Target, a Bet v I/Major latex protein domain-containing protein: MIMGVVTQEYATPVAVPPTRLFKAMALDFHNLFPKIVEQIKSIEIIEGNGGPGTIKKLTLIEGDITEYKLHRVDEIDEARFVYNFSAIEGSDWGETLEKVSFESQLVEGSNGGSIRKVRVQFFTKGDTTISEKELKAWQAKVEGLVKIVERFLLANPDY

Starting nanobody: DVQLVESGGGLVQPGGSLRLSCAASGFISSLSEIGWFRQAPGKEREFIGSILIEAGLFFYAVSEKGRFTISRDNSKNTLYLQMNSLRPEDTAVYYCAADGKDNEDDRFDYWGQGTLVTVSS

Here is the predicted structure of the unmutated complex.
């Protein structure tokens, strides 16, 4: 039962063009991230072909604990650089979350780079609340993933 | 101001393992990233991997994933590099390096003195 929605919005400058960033963050996400992010063991497409409705299973390692998340692709539009997906299940959620919706769009930034605009919505269960510390931790994790991709793309210009 | 001190280098036989340490001190709260590099004789300095401190995410150069593992102990402000299945070509000076939160160019600005690892019979 959904009892609340907590919304977080931010924008992140990235030093690579939107076409390259969109490939890495959206189109090739399931292949690239397990190769460059230690905590992501695998990302498997278990339903669909990459378009809306596609289900991806992320297997994650946090210390000695293996966890999973299921992501559903909600919208993917290469021409507008839009990639929206929802985490619809998380092994560590217990009874705190129903889903987490991630909306992103890339626009051109300064010096040939990008600005990544993000809106995250946490759909909570019961009387669950999300603190400012937790929101900052979520944002730091997402921006850290973007930083890793940025460094990979700068180091691999032929990608 | 930040100081980085590497330790744990030495002589090891091929196939062996070694664990390097990097102790960080000073304004360590100002750091956004800390990681490992190496430089073999006559070669350019090579990135091994790092941790993005606030995110808690580890990033490795693709070629190094598998044999080398980075970990950290926040209680001791120490970063570790576990090296397994060592080969003679792993012989190098290993450096700890860090980048600050306000560094606009994302370069590693803080460097340790290095610790020598020799892999030889």
């Amino acid at each position: 039962m959904i009892m609340g929605v907590v919304t977080q919005e931010y924008a992140t400058p990235v030093a690579v063009p939107p076409t390259r960033l969109f490939k890495a963050m959206a189109l090739d996400f399931h292949n690239l991230f397990p190769k460059i992010v230690e905590q992501i063991k695998s990302i498997e497409i278990i339903e669909g072909n990459g378009g809306p409705g596609t289900i991806k299973k992320l297997t994650l390692i946090e210390g000695d604990i293996t966890e999973y998340k299921l992501h559903r692709v909600d919208e993917i539009d290469e021409a507008r650089f839009v990639y929206n997906f929802s985490a619809i299940e998380g092994s560590d959620w217990g009874e705190t979350l129903e889903k987490v919706s991630f909306e992103s769009q890339l626009v051109e930034g300064s010096n040939g780079g990008s600005i990544r605009k993000v809106r995250v919505q946490f759909f909570t269960k019961g009387d669950t609340t999300i603190s400012e510390k937790e929101l900052k931790a979520w944002q730091a994790k997402v921006e850290g993933l973007v930083k890793i991709v940025e460094r990979f793309l700068l180091a691999n210009p032929d990608y | 101001d930040v100081q980085l001190v590497e330790s744990g280098g030495g002589l090891v036989q091929p196939g062996g393992s070694l664990r390097l340490s990097c102790a960080a001190s000073g304004f360590i709260s100002s750091l956004s990233e800390i990681g490992w590099f190496r430089q073999a004789p006559g070669k350019e300095r090579e990135f091994i991997g790092s941790i993005l401190i606030e995110a808690g995410l580890f990033f490795y150069a693709v070629s190094e994933k598998g044999r080398f593992t980075i970990s950290r102990d926040n209680s001791k402000n120490t970063l570790y590099l576990q090296m397994n299945s060592l080969r003679p070509e792993d012989t190098a000076v290993y450096y700890c390096a860090a980048d600050g939160k306000d560094n606009e160019d994302d370069r590693f600005d803080y460097w340790g003195q290095g610790t020598l690892v020799t892999v030889s019979s």

The site on the target joins a helical face, from Ala140 to Leu154, with the stretch from Ile36 to Gln39. The nanobody covers it mainly with CDR2, while CDR1 and CDR3 reach the target's Arg151 and Lys147. Numbering is sequential along each chain, not by an antibody scheme. All structures and outcomes here are computed predictions, and none comes from an experiment.

Problem: Round 1 makes E33D, F58Y and F59L. The binder's Glu33 forms a salt bridge with target Arg151, Phe58 lies against target Glu38 and Gln39, and Phe59 touches target Ile36, Ile148 and Arg151. How do these swaps fare?

Solution: The variant ranks far lower, so the start remains the working design. No reliable pose emerges to show which mutation is responsible.

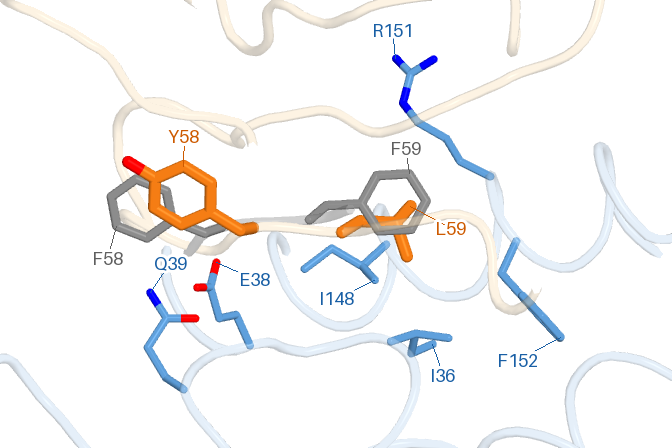
F58Y and F59L, with old side chains gray and new ones orange, beside target Ile36, Glu38, Gln39, Ile148 and Arg151 in blue. Only one of the repeated predictions is pictured each time, with dashes for its possible hydrogen bonds; the text goes by what most predictions agree on, which may be fewer bonds.

Problem: Round 2 combines E54D, G56I and F59L. The binder's Glu54 rests on target Ala140, and Gly56 makes a backbone hydrogen bond to target Gln39. What follows?

Solution: The modelled interaction gets weaker, and the placement is uncertain. F59L recurs, so losing the aromatic ring may contribute.

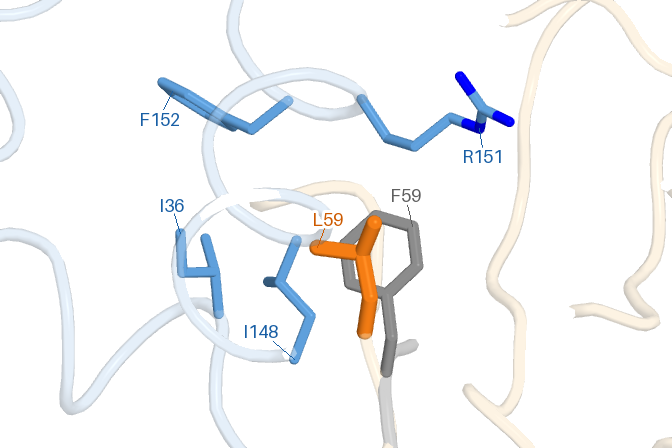
F59L near target Ile36, Ile148, Arg151 and Phe152.

Problem: Round 3 tries E54S and L57S. The binder's Leu57 sits among target Lys141, Gly144, Leu145 and Ile148. What do two serines do?

Solution: The calculation disfavors them and gives no dependable pose. Serine may be too small and polar for leucine's largely hydrophobic surroundings.

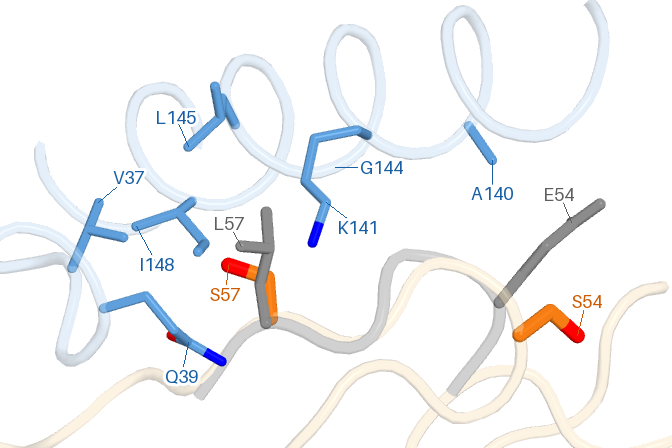
L57S and E54S, overlaid on the earlier pose, near target Ala140, Lys141, Leu145 and Ile148.

Problem: Round 4 pairs A55F with F59M. The binder's Ala55 makes a backbone hydrogen bond to target Lys141. What comes of adding one ring and removing another?

Solution: The pair is inferior by the score. Its geometry is too uncertain to explain why.

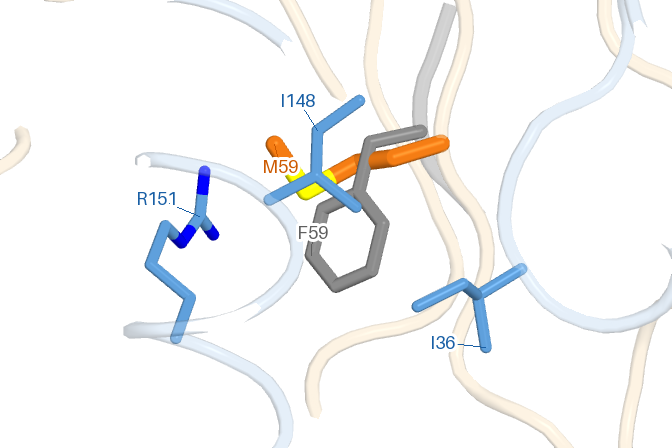
F59M beside target Ile36, Ile148 and Arg151.

Problem: Round 5 makes E33Q and G56E, at the positions that meet target Arg151 and Gln39. How does moving a negative charge turn out?

Solution: The variant ranks higher and becomes the working design. Gln33 only grazes target Arg151, and Glu56 keeps the backbone bond. The binder's Tyr60 gains a backbone hydrogen bond with target Ile36, while its Asp106 loses a salt bridge to target Lys147. The added backbone pairing may help, but neither mutation is isolated.

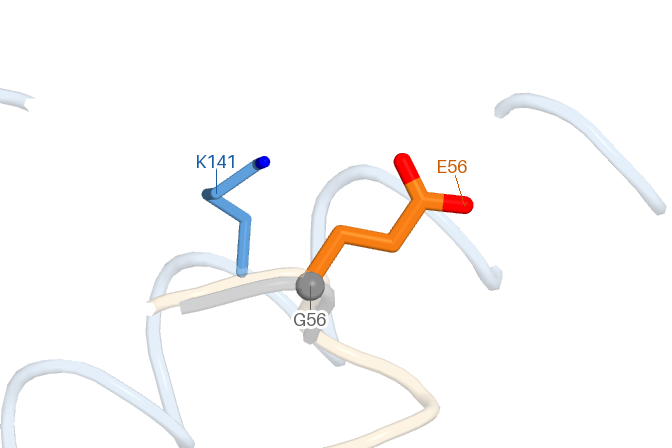
G56E beside target Lys141.

Problem: Round 6 tries E54A, E56G and D106M. The binder's Asp106 now pairs with target Arg151 but sits near the like charge of target Glu150. What happens without these three acids?

Solution: The modelled interaction gets much weaker, with no trustworthy pose. Shedding negative charge beside a helix bearing lysines and arginine could be costly.

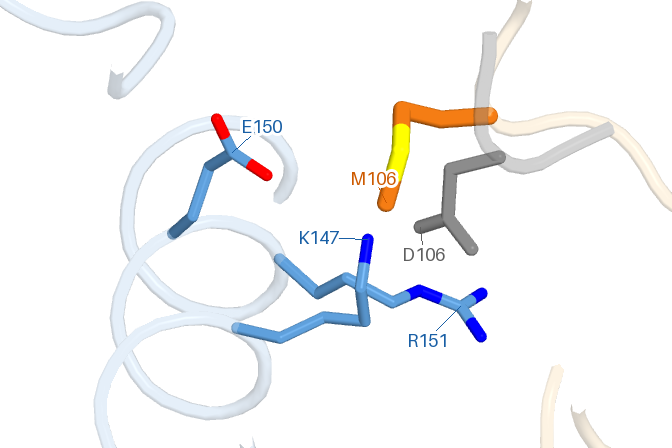
D106M, overlaid on the earlier pose, near target Lys147, Glu150 and Arg151.

Problem: Round 7 makes E56Q, L57Y and D106Y, at positions facing target Gln39, Leu145 and Arg151, respectively. How does this set compare?

Solution: It is strongly disfavored by the calculation. The pose is unreliable, though tyrosine may crowd the space that Leu57 fills.

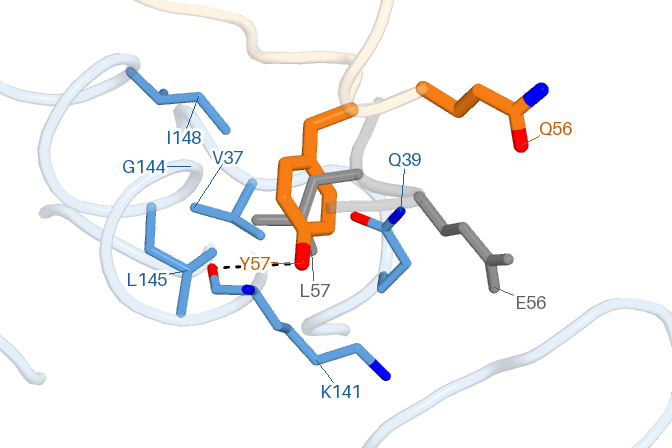
L57Y and E56Q near target Gln39, Lys141, Gly144, Leu145 and Ile148.

Problem: Round 8 introduces E54L and F108Q. The binder's Glu54 touches target Ala140, and its Phe108 leans on target Arg151. Which way does the ranking go?

Solution: The variant ranks much lower and cannot be placed with confidence. Losing either the acid or the ring against arginine could account for it.

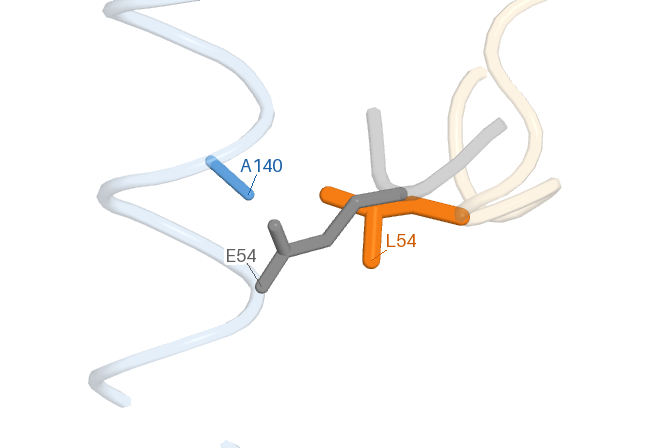
E54L, overlaid on the earlier pose, beside target Ala140.

Problem: Round 9 combines F59H, D106R and F108Y. All three old residues touch target Arg151. What do a charge reversal and two more polar rings bring?

Solution: They are predicted to be harmless, ranking about level, and are not carried forward. Arg106 forms a salt bridge with target Glu150. His59 keeps target Ile148 and Arg151 but loses Ile36, and Tyr108 only brushes that arginine. Gains and losses may cancel.

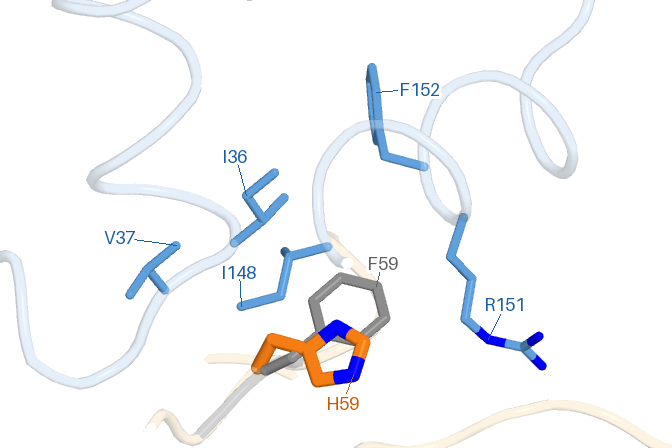
F59H among target Ile36, Ile148, Arg151 and Phe152.

Problem: Round 10 makes L52R and E54S. The binder's Leu52 lies against target Gly144, Lys147 and Ile148. What is the effect?

Solution: The variant is far inferior by the score. Without a reliable pose, repulsion between Arg52 and target Lys147 is only a plausible cause.

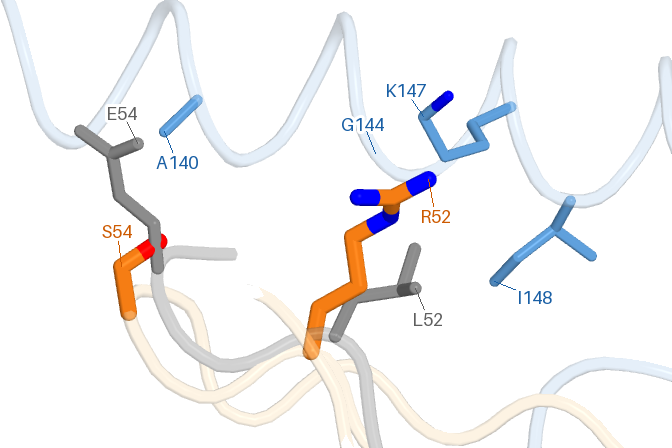
L52R and E54S, overlaid on the earlier pose, near target Ala140, Gly144, Lys147 and Ile148.

Problem: Round 11 tries L57W and D106I, changing the leucine by target Leu145 and the aspartate by target Arg151. How do these hydrophobic replacements fare?

Solution: They are predicted to be very harmful, leaving the placement unresolved. As in round 7, a large ring at 57 may not fit, although position 106 changes both times.

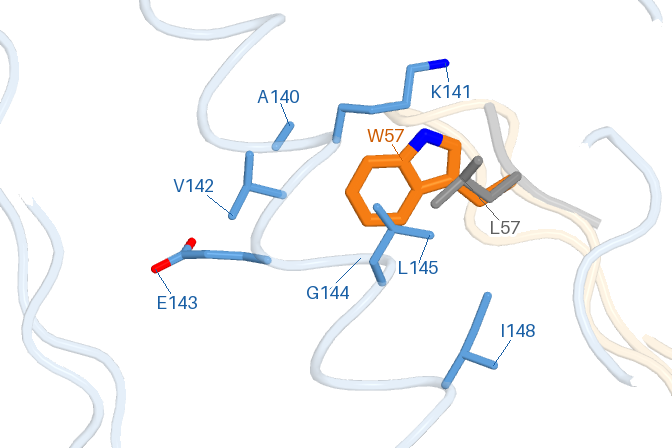
L57W, overlaid on the earlier pose, near target Lys141, Gly144, Leu145 and Ile148.

Problem: Round 12 pairs L52F with E54K, where the old residues touch the target helix around Gly144 and Ala140. What does the calculation make of them?

Solution: It strongly disfavors them and settles on no pose. The ring may crowd the helix, or Lys54 may be repelled by the target's lysines.

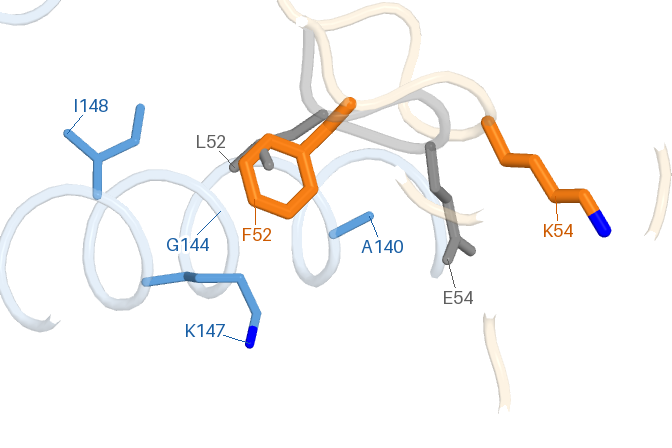
L52F and E54K, overlaid on the earlier pose, near target Ala140, Gly144, Lys147 and Ile148.

Problem: Round 13 repeats E54A and D106M, opposite target Ala140 and Arg151, this time keeping Glu56. Where does it land?

Solution: It ranks far lower, again without a dependable pose. The drop in round 6 therefore does not require E56G.

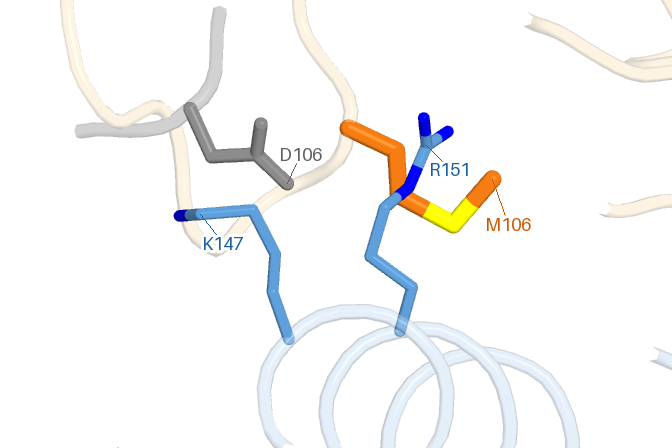
D106M, overlaid on the earlier pose, beside target Lys147 and Arg151.

Problem: Round 14 makes Q33E and L52Q. The binder's Gln33 scarcely reaches target Arg151, while Leu52 covers target Gly144, Lys147 and Ile148. What results?

Solution: The modelled interaction gets stronger, and both mutations join the working design. Glu33 regains its salt bridge with target Arg151, and Gln52 keeps leucine's contacts. The binder's Asp106 moves its salt bridge to target Lys147 and gains a backbone hydrogen bond to Arg151, while its Leu57 now reaches target Gln39. The restored charge pair is a plausible contributor, though it is not tested alone.

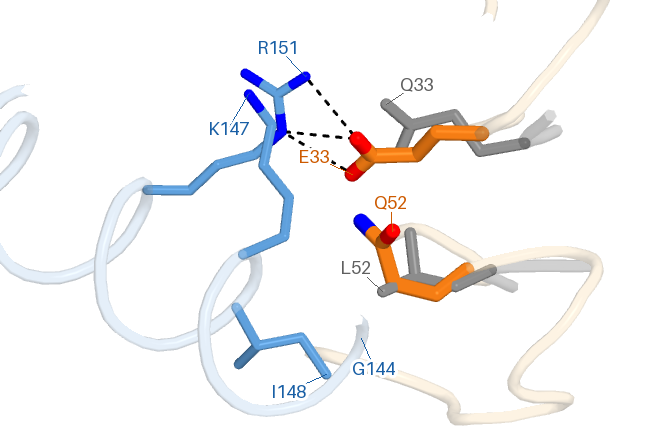
L52Q and Q33E near target Gly144, Lys147, Ile148 and Arg151.

Problem: Round 15 tries A55S and D106G. The binder's Ala55 bonds to target Lys141, and Asp106 contacts target Lys147, Arg151 and Leu154. How does the pair rank?

Solution: It ranks lower. Both positions keep their backbone bonds, but Gly106 loses target Lys147 and Leu154, and Gln52 slips off target Gly144. The missing side chain at 106 probably matters.

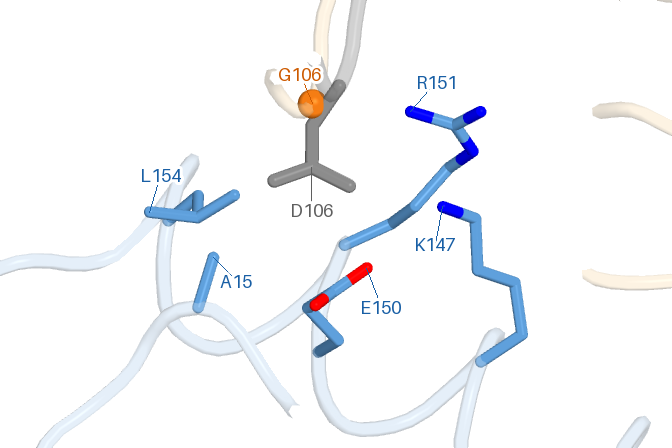
D106G near target Lys147, Glu150, Arg151 and Leu154.

Problem: Round 16 combines F58N, D99V and D106M. The binder's Phe58 makes backbone bonds with target Glu38 and Gln39, while Asp99 and Asp106 form salt bridges with target Arg151 and Lys147, respectively. What is the net effect?

Solution: The calculation favors the set, which becomes the working design. Asn58 keeps the backbone bonds and adds side-chain hydrogen bonds to both partners. Met106 lies along target Lys147, Glu150 and Arg151. Val99 hardly meets that arginine, but the binder's Phe47 now rests on it, and its Glu56 loses the bond to target Gln39.

The new bonds, added packing and relief of repulsion from target Glu150 may outweigh the lost salt bridges. D106M is tolerated here, which casts suspicion on E54A in round 13, though the backgrounds differ.

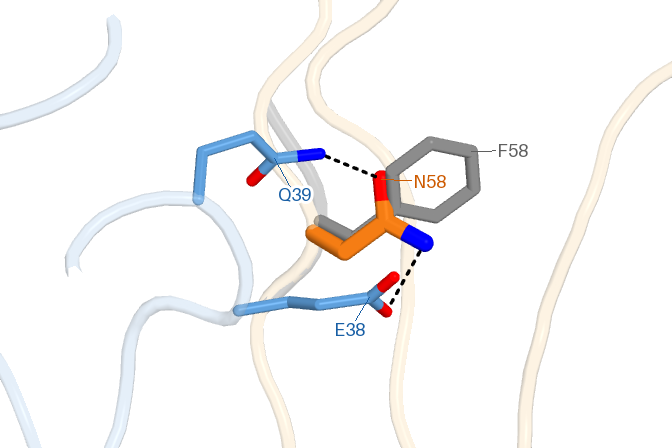
F58N beside target Glu38 and Gln39.

The best design of the series ranks far higher than the start and carries L52Q, G56E, F58N, D99V and D106M: DVQLVESGGGLVQPGGSLRLSCAASGFISSLSEIGWFRQAPGKEREFIGSIQIEAELNFYAVSEKGRFTISRDNSKNTLYLQMNSLRPEDTAVYYCAAVGKDNEDMRFDYWGQGTLVTVSS

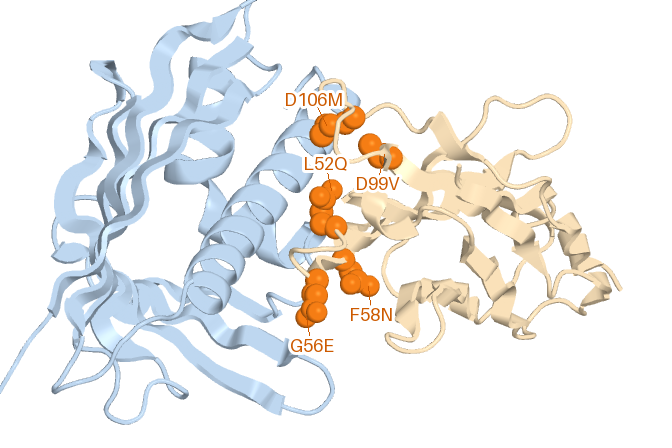
The final complex, with the target pale blue, the binder pale orange and side chains that differ from the start as orange spheres.

Because every round changes several residues, preferences at single positions remain inferences. The predictions favor a hydrophobic center, with the binder's Leu57 and Phe59 against target Ile148, flanked by Asn58 and Tyr60 hydrogen bonding to the target's Ile36 to Gln39 stretch. Around target Arg151, they favor an acid at binder position 33 and aromatic rings at 47, 59 and 108. Along the helix, they favor glutamine or leucine at 52, alanine at 55, and a side chain at 106, such as methionine, that reaches target Lys147 and Glu150.

They also favor glutamate at 54 and 56. Every variant replacing Glu54 ranks lower, although its contact with target Ala140 does not explain why. The changes to avoid, on these predictions, are serine or large rings at 57, arginine or phenylalanine at 52, loss of the ring at 59 or 108, and glycine at 106.